Interviewer: Which surface of the target does this nanobody cover? The target is a cupin type-2 domain-containing protein from Streptomycetaceae.

Target sequence: MKVFRLDDLEAERSANQGAYLRFLTERNMSAGLYALSPGDQDTQQPHAQDEVYLVMSGRASITVGTETTHVARGTVVYVPAGVPHRFHHITEELRVMVVFSPPEA

Starting nanobody: QVQLQESGGGLVQAGGSLRLSCAASGNIFGIIYTGWYRQAPGKEREFVAGINSGGITFYADSVKGRFTISRDNAKNTVYLQMNSLKPEDTAVYYCAVWRADPDDPDLWHGYWGQGTQVTVSS

Predicted starting complex, target first:
């Protein structure tokens, strides 16, 4: 059993001054915390993995393929493998938990 | 509008090779990503390989080392070289392109080909 606390993960991400902290890697999945501030550009490329986002806090829009929606705390978004996606119009600092299947390379 | 034409599918024995082509025409300015996807009967469409505007390539784990995506900008064509084919590679293969919206760089449009059948016999 592996147990994580979001407060500890956020402290680690912040101490490393990175936008992304991968905190779990297993045979069939990986997981991380992703942070974006207002004015940041989300430059991520399409991934070979399926993804699930859980918006922990903040406000923005996300575009996945040709679909756009507003996101806020509690929004869950599925992104199919190979589909372009981007957070944008970030109006409050985002913190997002992401799960990948299969694991990130 | 972008029009896509896939070609190169067919019947091949296990261990064989095929090369798929995806020729793009129409308003092809602003294409940011081209992907190959496949769908077997009774299954969901799955990602196979992709190439971005900068030439960075991406592969599903199931095809790494066997498939190679490439692009010929002069012909506006993306290729999928498929080597060491297995029966589980049997599917209809689709290409898709993603083009940036000319008025809003945070939006884009997806265009899909009609698909080409790949059948791998044992």
């Amino acid at each position: 059993m592996k147990v994580f606390r979001l407060d500890d993960l956020e402290a680690e991400r912040s101490a490393n001054q990175g936008a992304y902290l991968r905190f779990l890697t297993e045979r069939n999945m990986s997981a991380g915390l992703y942070a974006l501030s207002p004015g940041d550009q989300d430059t991520q490329q399409p991934h070979a993995q399926d993804e699930v986002y859980l918006v922990m806090s903040g406000r923005a829009s996300i575009t996945v393929g040709t679909e756009t929606t507003h996101v806020a705390r509690g929004t869950v978004v599925y992104v199919p493998a190979g589909v372009p996606h981007r957070f944008h119009h970030i109006t409050e600092e985002l913190r997002v938990m992401v799960v990948f299947s299969p694991p990130e390379a | 509008q972008v029009q896509l034409q896939e070609s190169g599918g067919g019947l091949v024995q296990a261990g064989g090779s095929l090369r798929l082509s995806c020729a793009a025409s129409g308003n092809i300015f602003g294409i940011i990503y081209t992907g190959w996807y496949r769908q077997a009967p009774g299954k969901e469409r799955e990602f196979v390989a992709g190439i971005n505007s900068g030439g960075i390539t991406f592969y599903a784990d199931s095809v790494k080392g066997r498939f190679t995506i490439s692009r010929d900008n002069a012909k506006n064509t993306v290729y999928l070289q498929m080597n060491s084919l297995k029966p589980e590679d049997t599917a209809v293969y689709y290409c898709a392109v993603w083009r940036a919206d000319p008025d809003d760089p945070d939006l884009w449009h997806g265009y899909w080909g009609q698909g080409t059948q790949v059948t791998v016999s044992s």

Designer: It covers several loops and the neighbouring strands. The structures and outcomes here all come from prediction, with no binding measured. Numbering runs sequentially along each chain, without an antibody scheme. Binder Y33, Y37 and F47 gather around target G82, CDR2 meets target Q45, and CDR3 lies across target T63, P84 and R86.

Interviewer: What does W108->L do in the binder's CDR3?

Designer: Predicted binding is stronger, so this mutant becomes the current lead. Tryptophan spreads over target T63, G65, P84, H85 and R86, whereas leucine rests only against P84. The smaller side chain may fit more comfortably despite touching less.

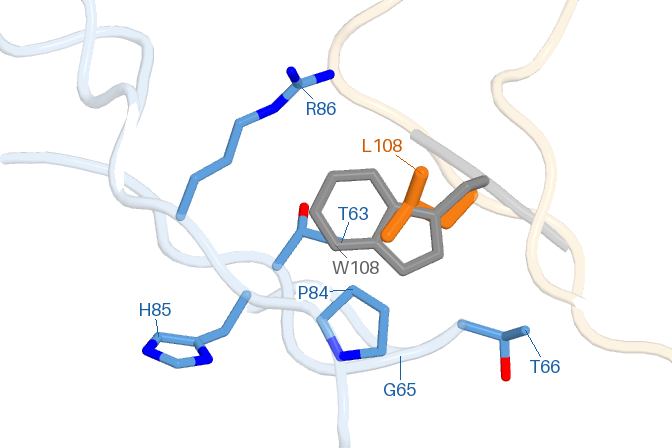
W108->L, with the old side chain gray, the new one orange, and target residues including G65, P84 and R86 blue. These views use one predicted model apiece and draw its polar contacts as dashes; a bond that most other predictions lack is treated as absent in the text.

Interviewer: And D106->I/L108->I, both in CDR3?

Designer: Predicted binding is far weaker. In the lead, binder D106 forms a salt bridge with target R86, lies against H88 and hydrogen-bonds to T63 through its own backbone. Isoleucine cannot supply that charge, but the mutant has no reliable placement, and either swap could be responsible.

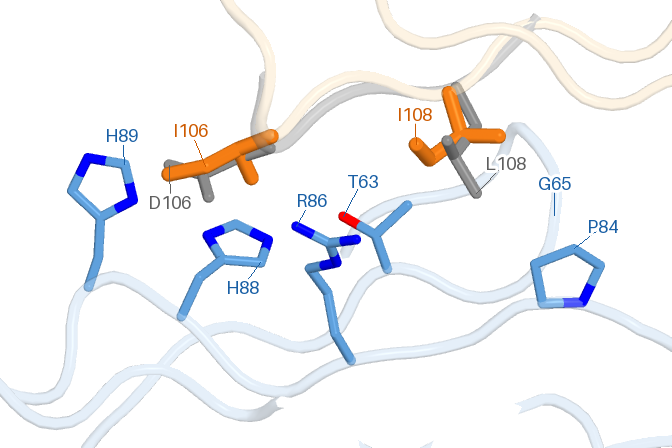
D106->I/L108->I beside target T63, P84, R86 and H88.

Interviewer: What about Y33->W/D106->E?

Designer: Much weaker binding is predicted, with no dependable pose. Binder Y33, in CDR1, normally sits against target P46, G82 and P84. Glutamate keeps the negative charge, so added size at either position may be the trouble.

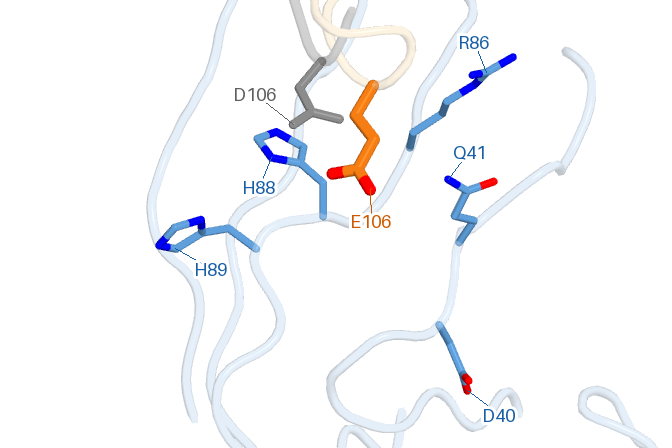
D106->E near target R86, H88 and H89.

Interviewer: How does N52->D fare in CDR2?

Designer: Predicted binding is essentially unchanged, and the lead keeps asparagine. The hydrogen bond to target Q45 fades to a glancing contact, while binder F58 settles against Q45. That bond seems dispensable in this setting.

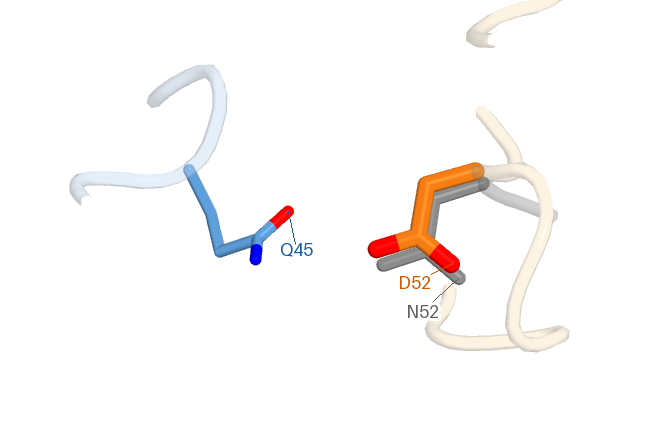
N52->D beside target Q45.

Interviewer: What happens with F58->N/P105->V?

Designer: This pair strengthens predicted binding and is carried forward. In CDR2, phenylalanine only grazes target Q45 and P46 in the lead, while asparagine hydrogen-bonds to the P46 backbone. In CDR3, valine keeps proline's backbone bond to target R86. Binder W98 also gains target V83, and binder D61 loses target P102. The new bond is a plausible cause, though this mutant doesn't isolate it.

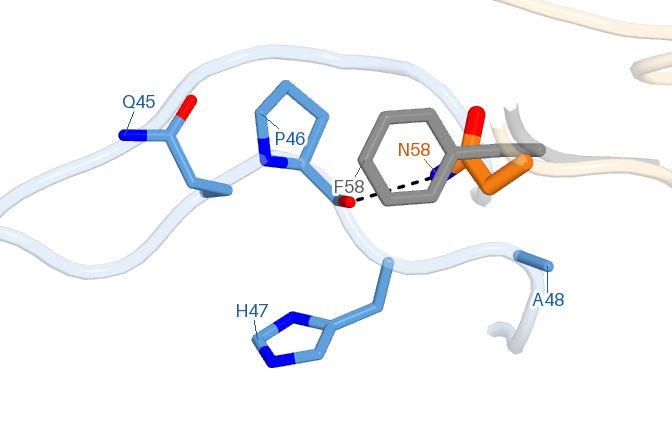
F58->N beside target Q45, P46, H47 and A48.

Interviewer: And I56->G/V105->P?

Designer: Predicted binding is far stronger, making this the current lead. The contacts don't explain it. Binder position 56, in CDR2, has no lasting contact before or after, and the restored proline merely brushes target R86, without the backbone bond. Glycine and proline might each favor a better loop shape.

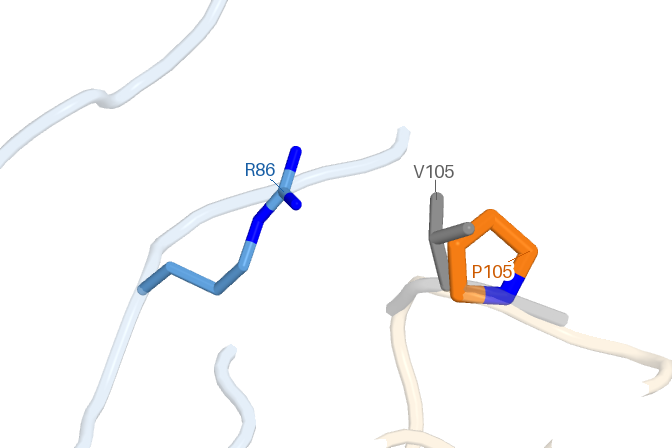
V105->P beside target R86.

Interviewer: What comes of N52->S/G110->P?

Designer: Binding is predicted to be much weaker. Serine loses the hydrogen bond to target Q45, proline in CDR3 presses against target T66, and binder L108 loses the contact it now makes with target G65. Since losing the Q45 bond is tolerated in N52->D, I suspect proline distorts CDR3, but the swaps aren't separated.

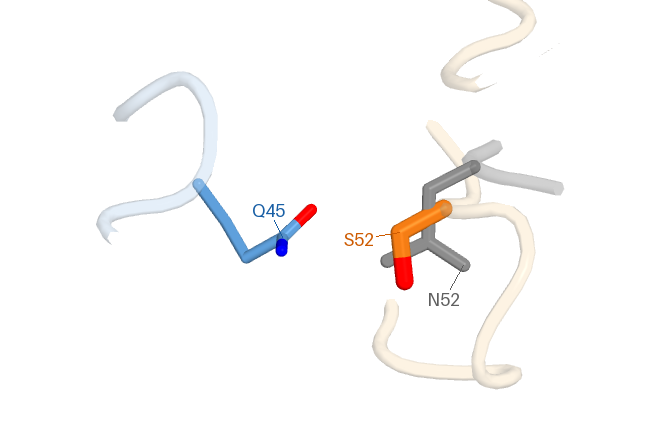
N52->S beside target Q45.

Interviewer: How about N58->R/H109->K?

Designer: Predicted binding weakens sharply, and the binder cannot be placed with confidence. Long, charged arginine may not reproduce asparagine's bond to the target P46 backbone. Binder H109, in CDR3, only skims target T66, though its replacement could matter too.

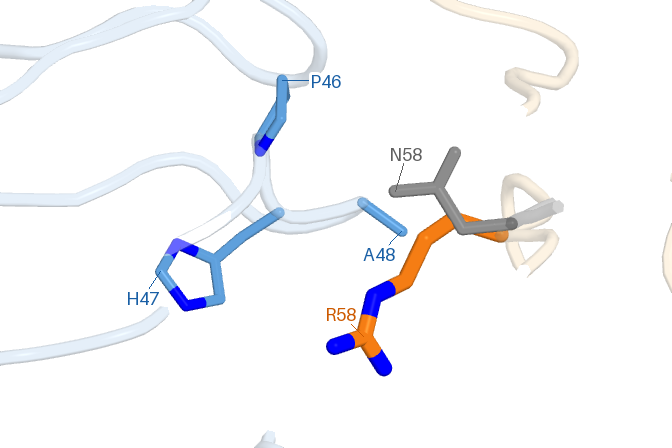
N58->R near target P46, H47 and A48.

Interviewer: What does N58->F do alone?

Designer: It makes predicted binding far weaker. The ring leans on target Q45 but cannot hydrogen-bond to the P46 backbone, and binder Y33 loses target G82. This isolates position 58 and suggests that the target loop prefers a compact polar partner.

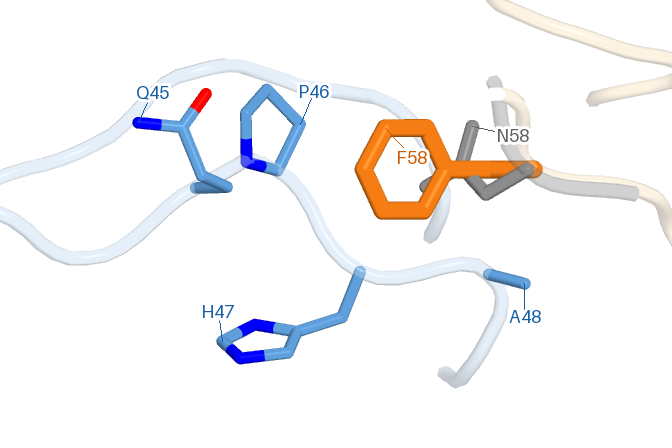
N58->F beside target Q45, P46, H47 and A48.

Interviewer: And L107->G/G110->D in CDR3?

Designer: The prediction is much weaker binding, without a trustworthy pose. Binder L107 hardly reaches target T63 and T68, and binder G110 only grazes T66, so contacts explain little. Moving a glycine may change how the loop folds.

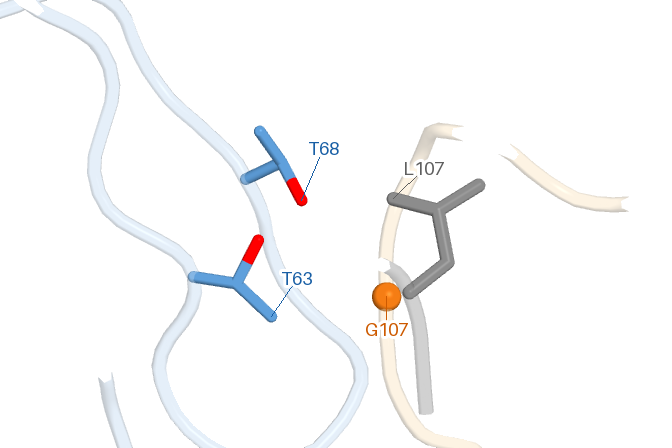
L107->G, laid onto the earlier design's pose, near target T63 and T68.

Interviewer: Where does D106->S/G110->A land?

Designer: Its predicted binding is weaker. Serine keeps the backbone bond to target T63 and the contact with H88, but loses the salt bridge to R86. Alanine, like glycine, scarcely meets target T66. The missing charge is the likeliest explanation, although alanine may contribute.

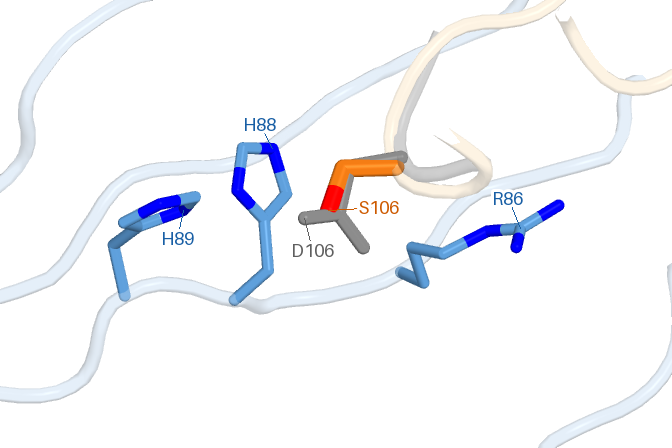
D106->S beside target R86, H88 and H89.

Interviewer: What about L108->W in the current lead?

Designer: Modelled binding gets weaker. Leucine sits on target G65 and P84. Tryptophan adds T63, H85 and R86, and binder D106 gains target H89. Leucine is thus preferred in two backgrounds, which suggests that fit matters more here than coverage.

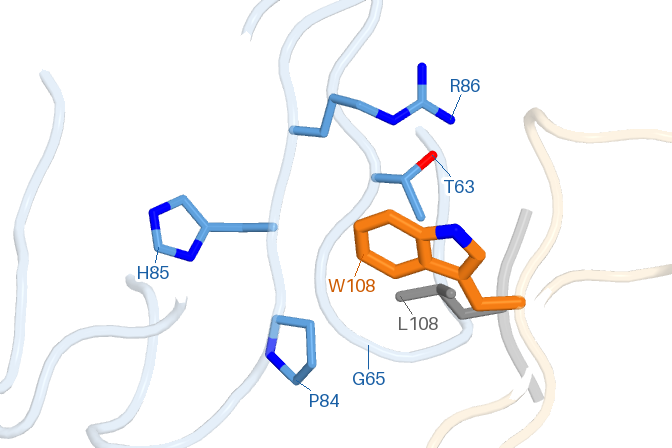
L108->W against target T63, G65, P84, H85 and R86.

Interviewer: And Y33->H/L108->F?

Designer: Weaker binding is predicted. Histidine keeps target P46 but gives up G82 and P84, while phenylalanine covers the same patch as tryptophan. New contacts from binder I32 to target P84 and from binder Y37 to the target A81 backbone apparently don't compensate. Either swap could carry the cost.

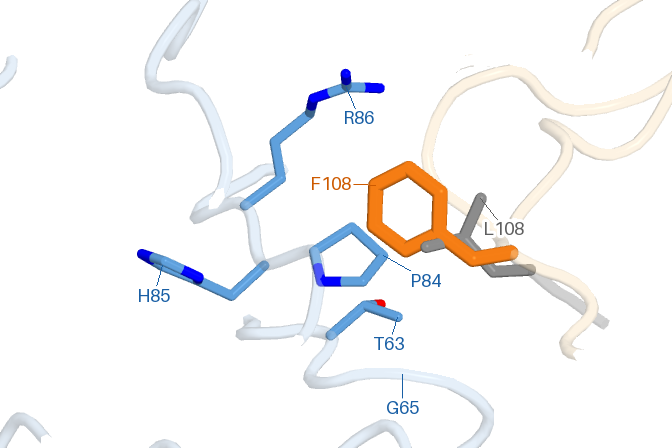
L108->F against target T63, G65, P84, H85 and R86.

Interviewer: What does N58->F/L108->W give?

Designer: Far weaker predicted binding, in keeping with each swap alone. Phenylalanine forfeits the bond to the target P46 backbone, and tryptophan spreads out but leaves target G65. Binder Y33 gains a hydrogen bond to the target G82 backbone without rescuing the pair.

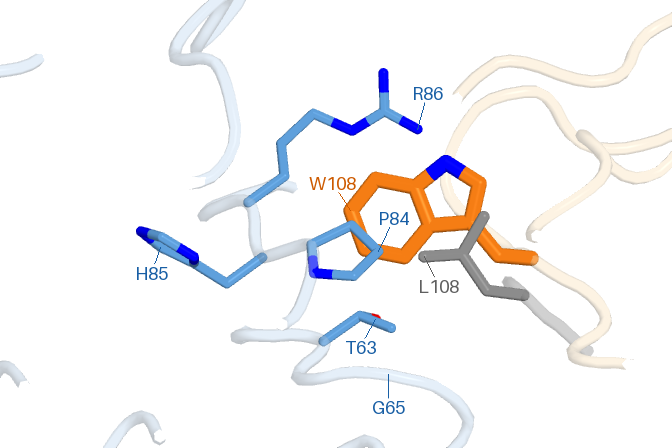
L108->W near target T63, P84, H85 and R86.

Interviewer: How does N58->V/D106->Q compare?

Designer: Predicted binding is much weaker. Valine trades the target P46 bond for contact with A48. Neutral glutamine retains target T63 and H88 but lacks the R86 salt bridge. Binder Y33 and Y37 also stop packing against target G82, and binder L108 leaves G65, so losing both polar anchors may loosen the wider interface.

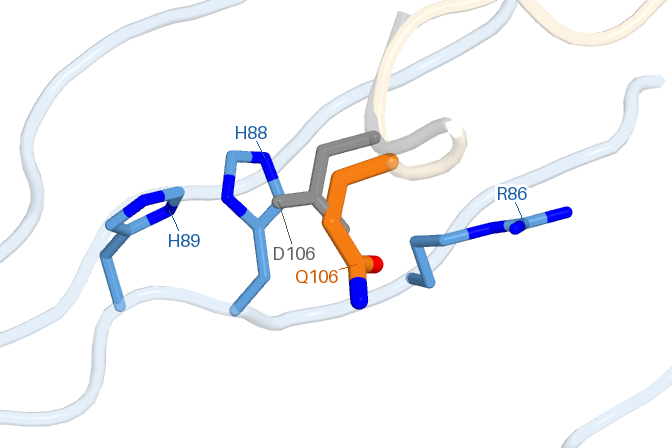
D106->Q beside target R86, H88 and H89.

Interviewer: And D106->G/L107->N?

Designer: Computed binding is far weaker, and the pose is uncertain. Glycine has no side chain to offer target R86 or H88, and may make CDR3 floppier. The effect of replacing binder L107, on the fringe of target T63 and T68, can't be separated from that.

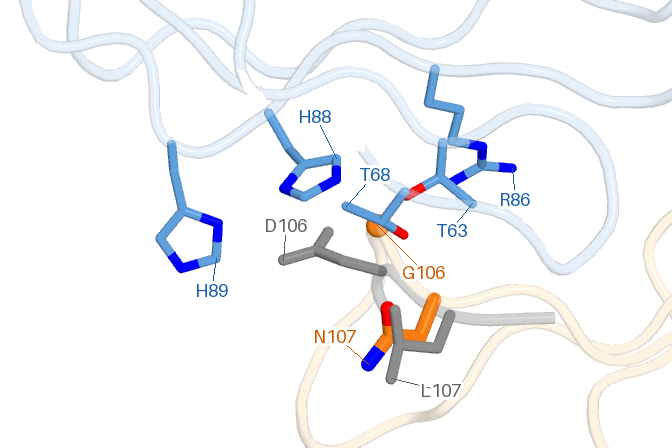
D106->G/L107->N near target T63, T68, R86 and H88.

Interviewer: What about N52->Y/N58->V?

Designer: That weakens predicted binding. Tyrosine gives up the hydrogen bond to target Q45, lies against Q45 and P46, and bonds to the P46 backbone. Valine loses that backbone bond and touches target A48. Binder Y37 and L108 lose their packing against target G82 and G65, respectively. Tyrosine may partly stand in for binder N58, but it is never tested alone.

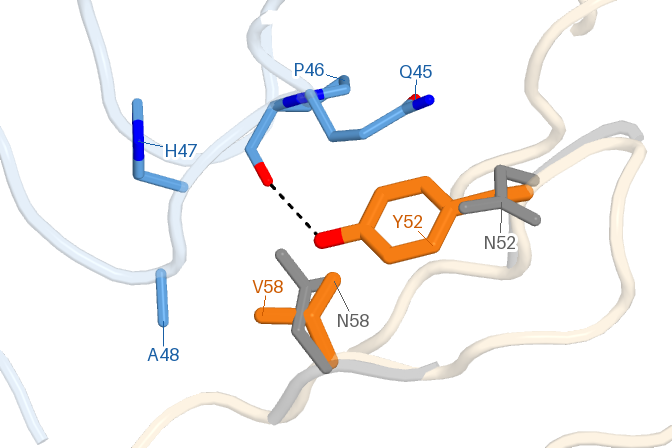
N52->Y/N58->V beside target Q45, P46, H47 and A48.

Interviewer: Which design comes out best overall?

Designer: The one carrying I56->G/F58->N/W108->L, with position 105 back at its original proline. Its predicted binding is far stronger than the starting nanobody's, and its modelled interface is confident.

Final nanobody: QVQLQESGGGLVQAGGSLRLSCAASGNIFGIIYTGWYRQAPGKEREFVAGINSGGGTNYADSVKGRFTISRDNAKNTVYLQMNSLKPEDTAVYYCAVWRADPDDPDLLHGYWGQGTQVTVSS

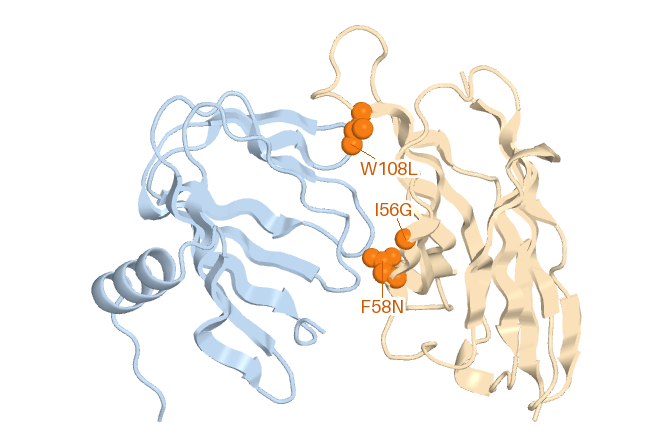
The whole final complex, with the target pale blue, the binder pale orange and side chains that differ from the start as orange spheres.

Interviewer: So what does this target want from a binder?

Designer: The predictions favor asparagine at binder position 58, bonding to the target P46 backbone, and leucine rather than tryptophan at 108, over target G65 and P84. Single swaps support both. They also favor aspartate at 106, facing target R86, and the pairing of G56 with P105, although that evidence comes only from combined swaps.

The favored design keeps an aromatic core, with binder Y33, Y37 and F47 around target G82, and binder W98 on target G65 and P84. Of these, only Y33 is ever varied. Binder position 52 accepts aspartate in an earlier lead.

The predictions argue against hydrophobic residues at 58, aromatic rings at 108 and removing the charge at 106, and they suggest caution with binder L107 and G110, however little those touch. On this surface, well-placed polar groups and a modest hydrophobic side chain appear to count for more than extra contact.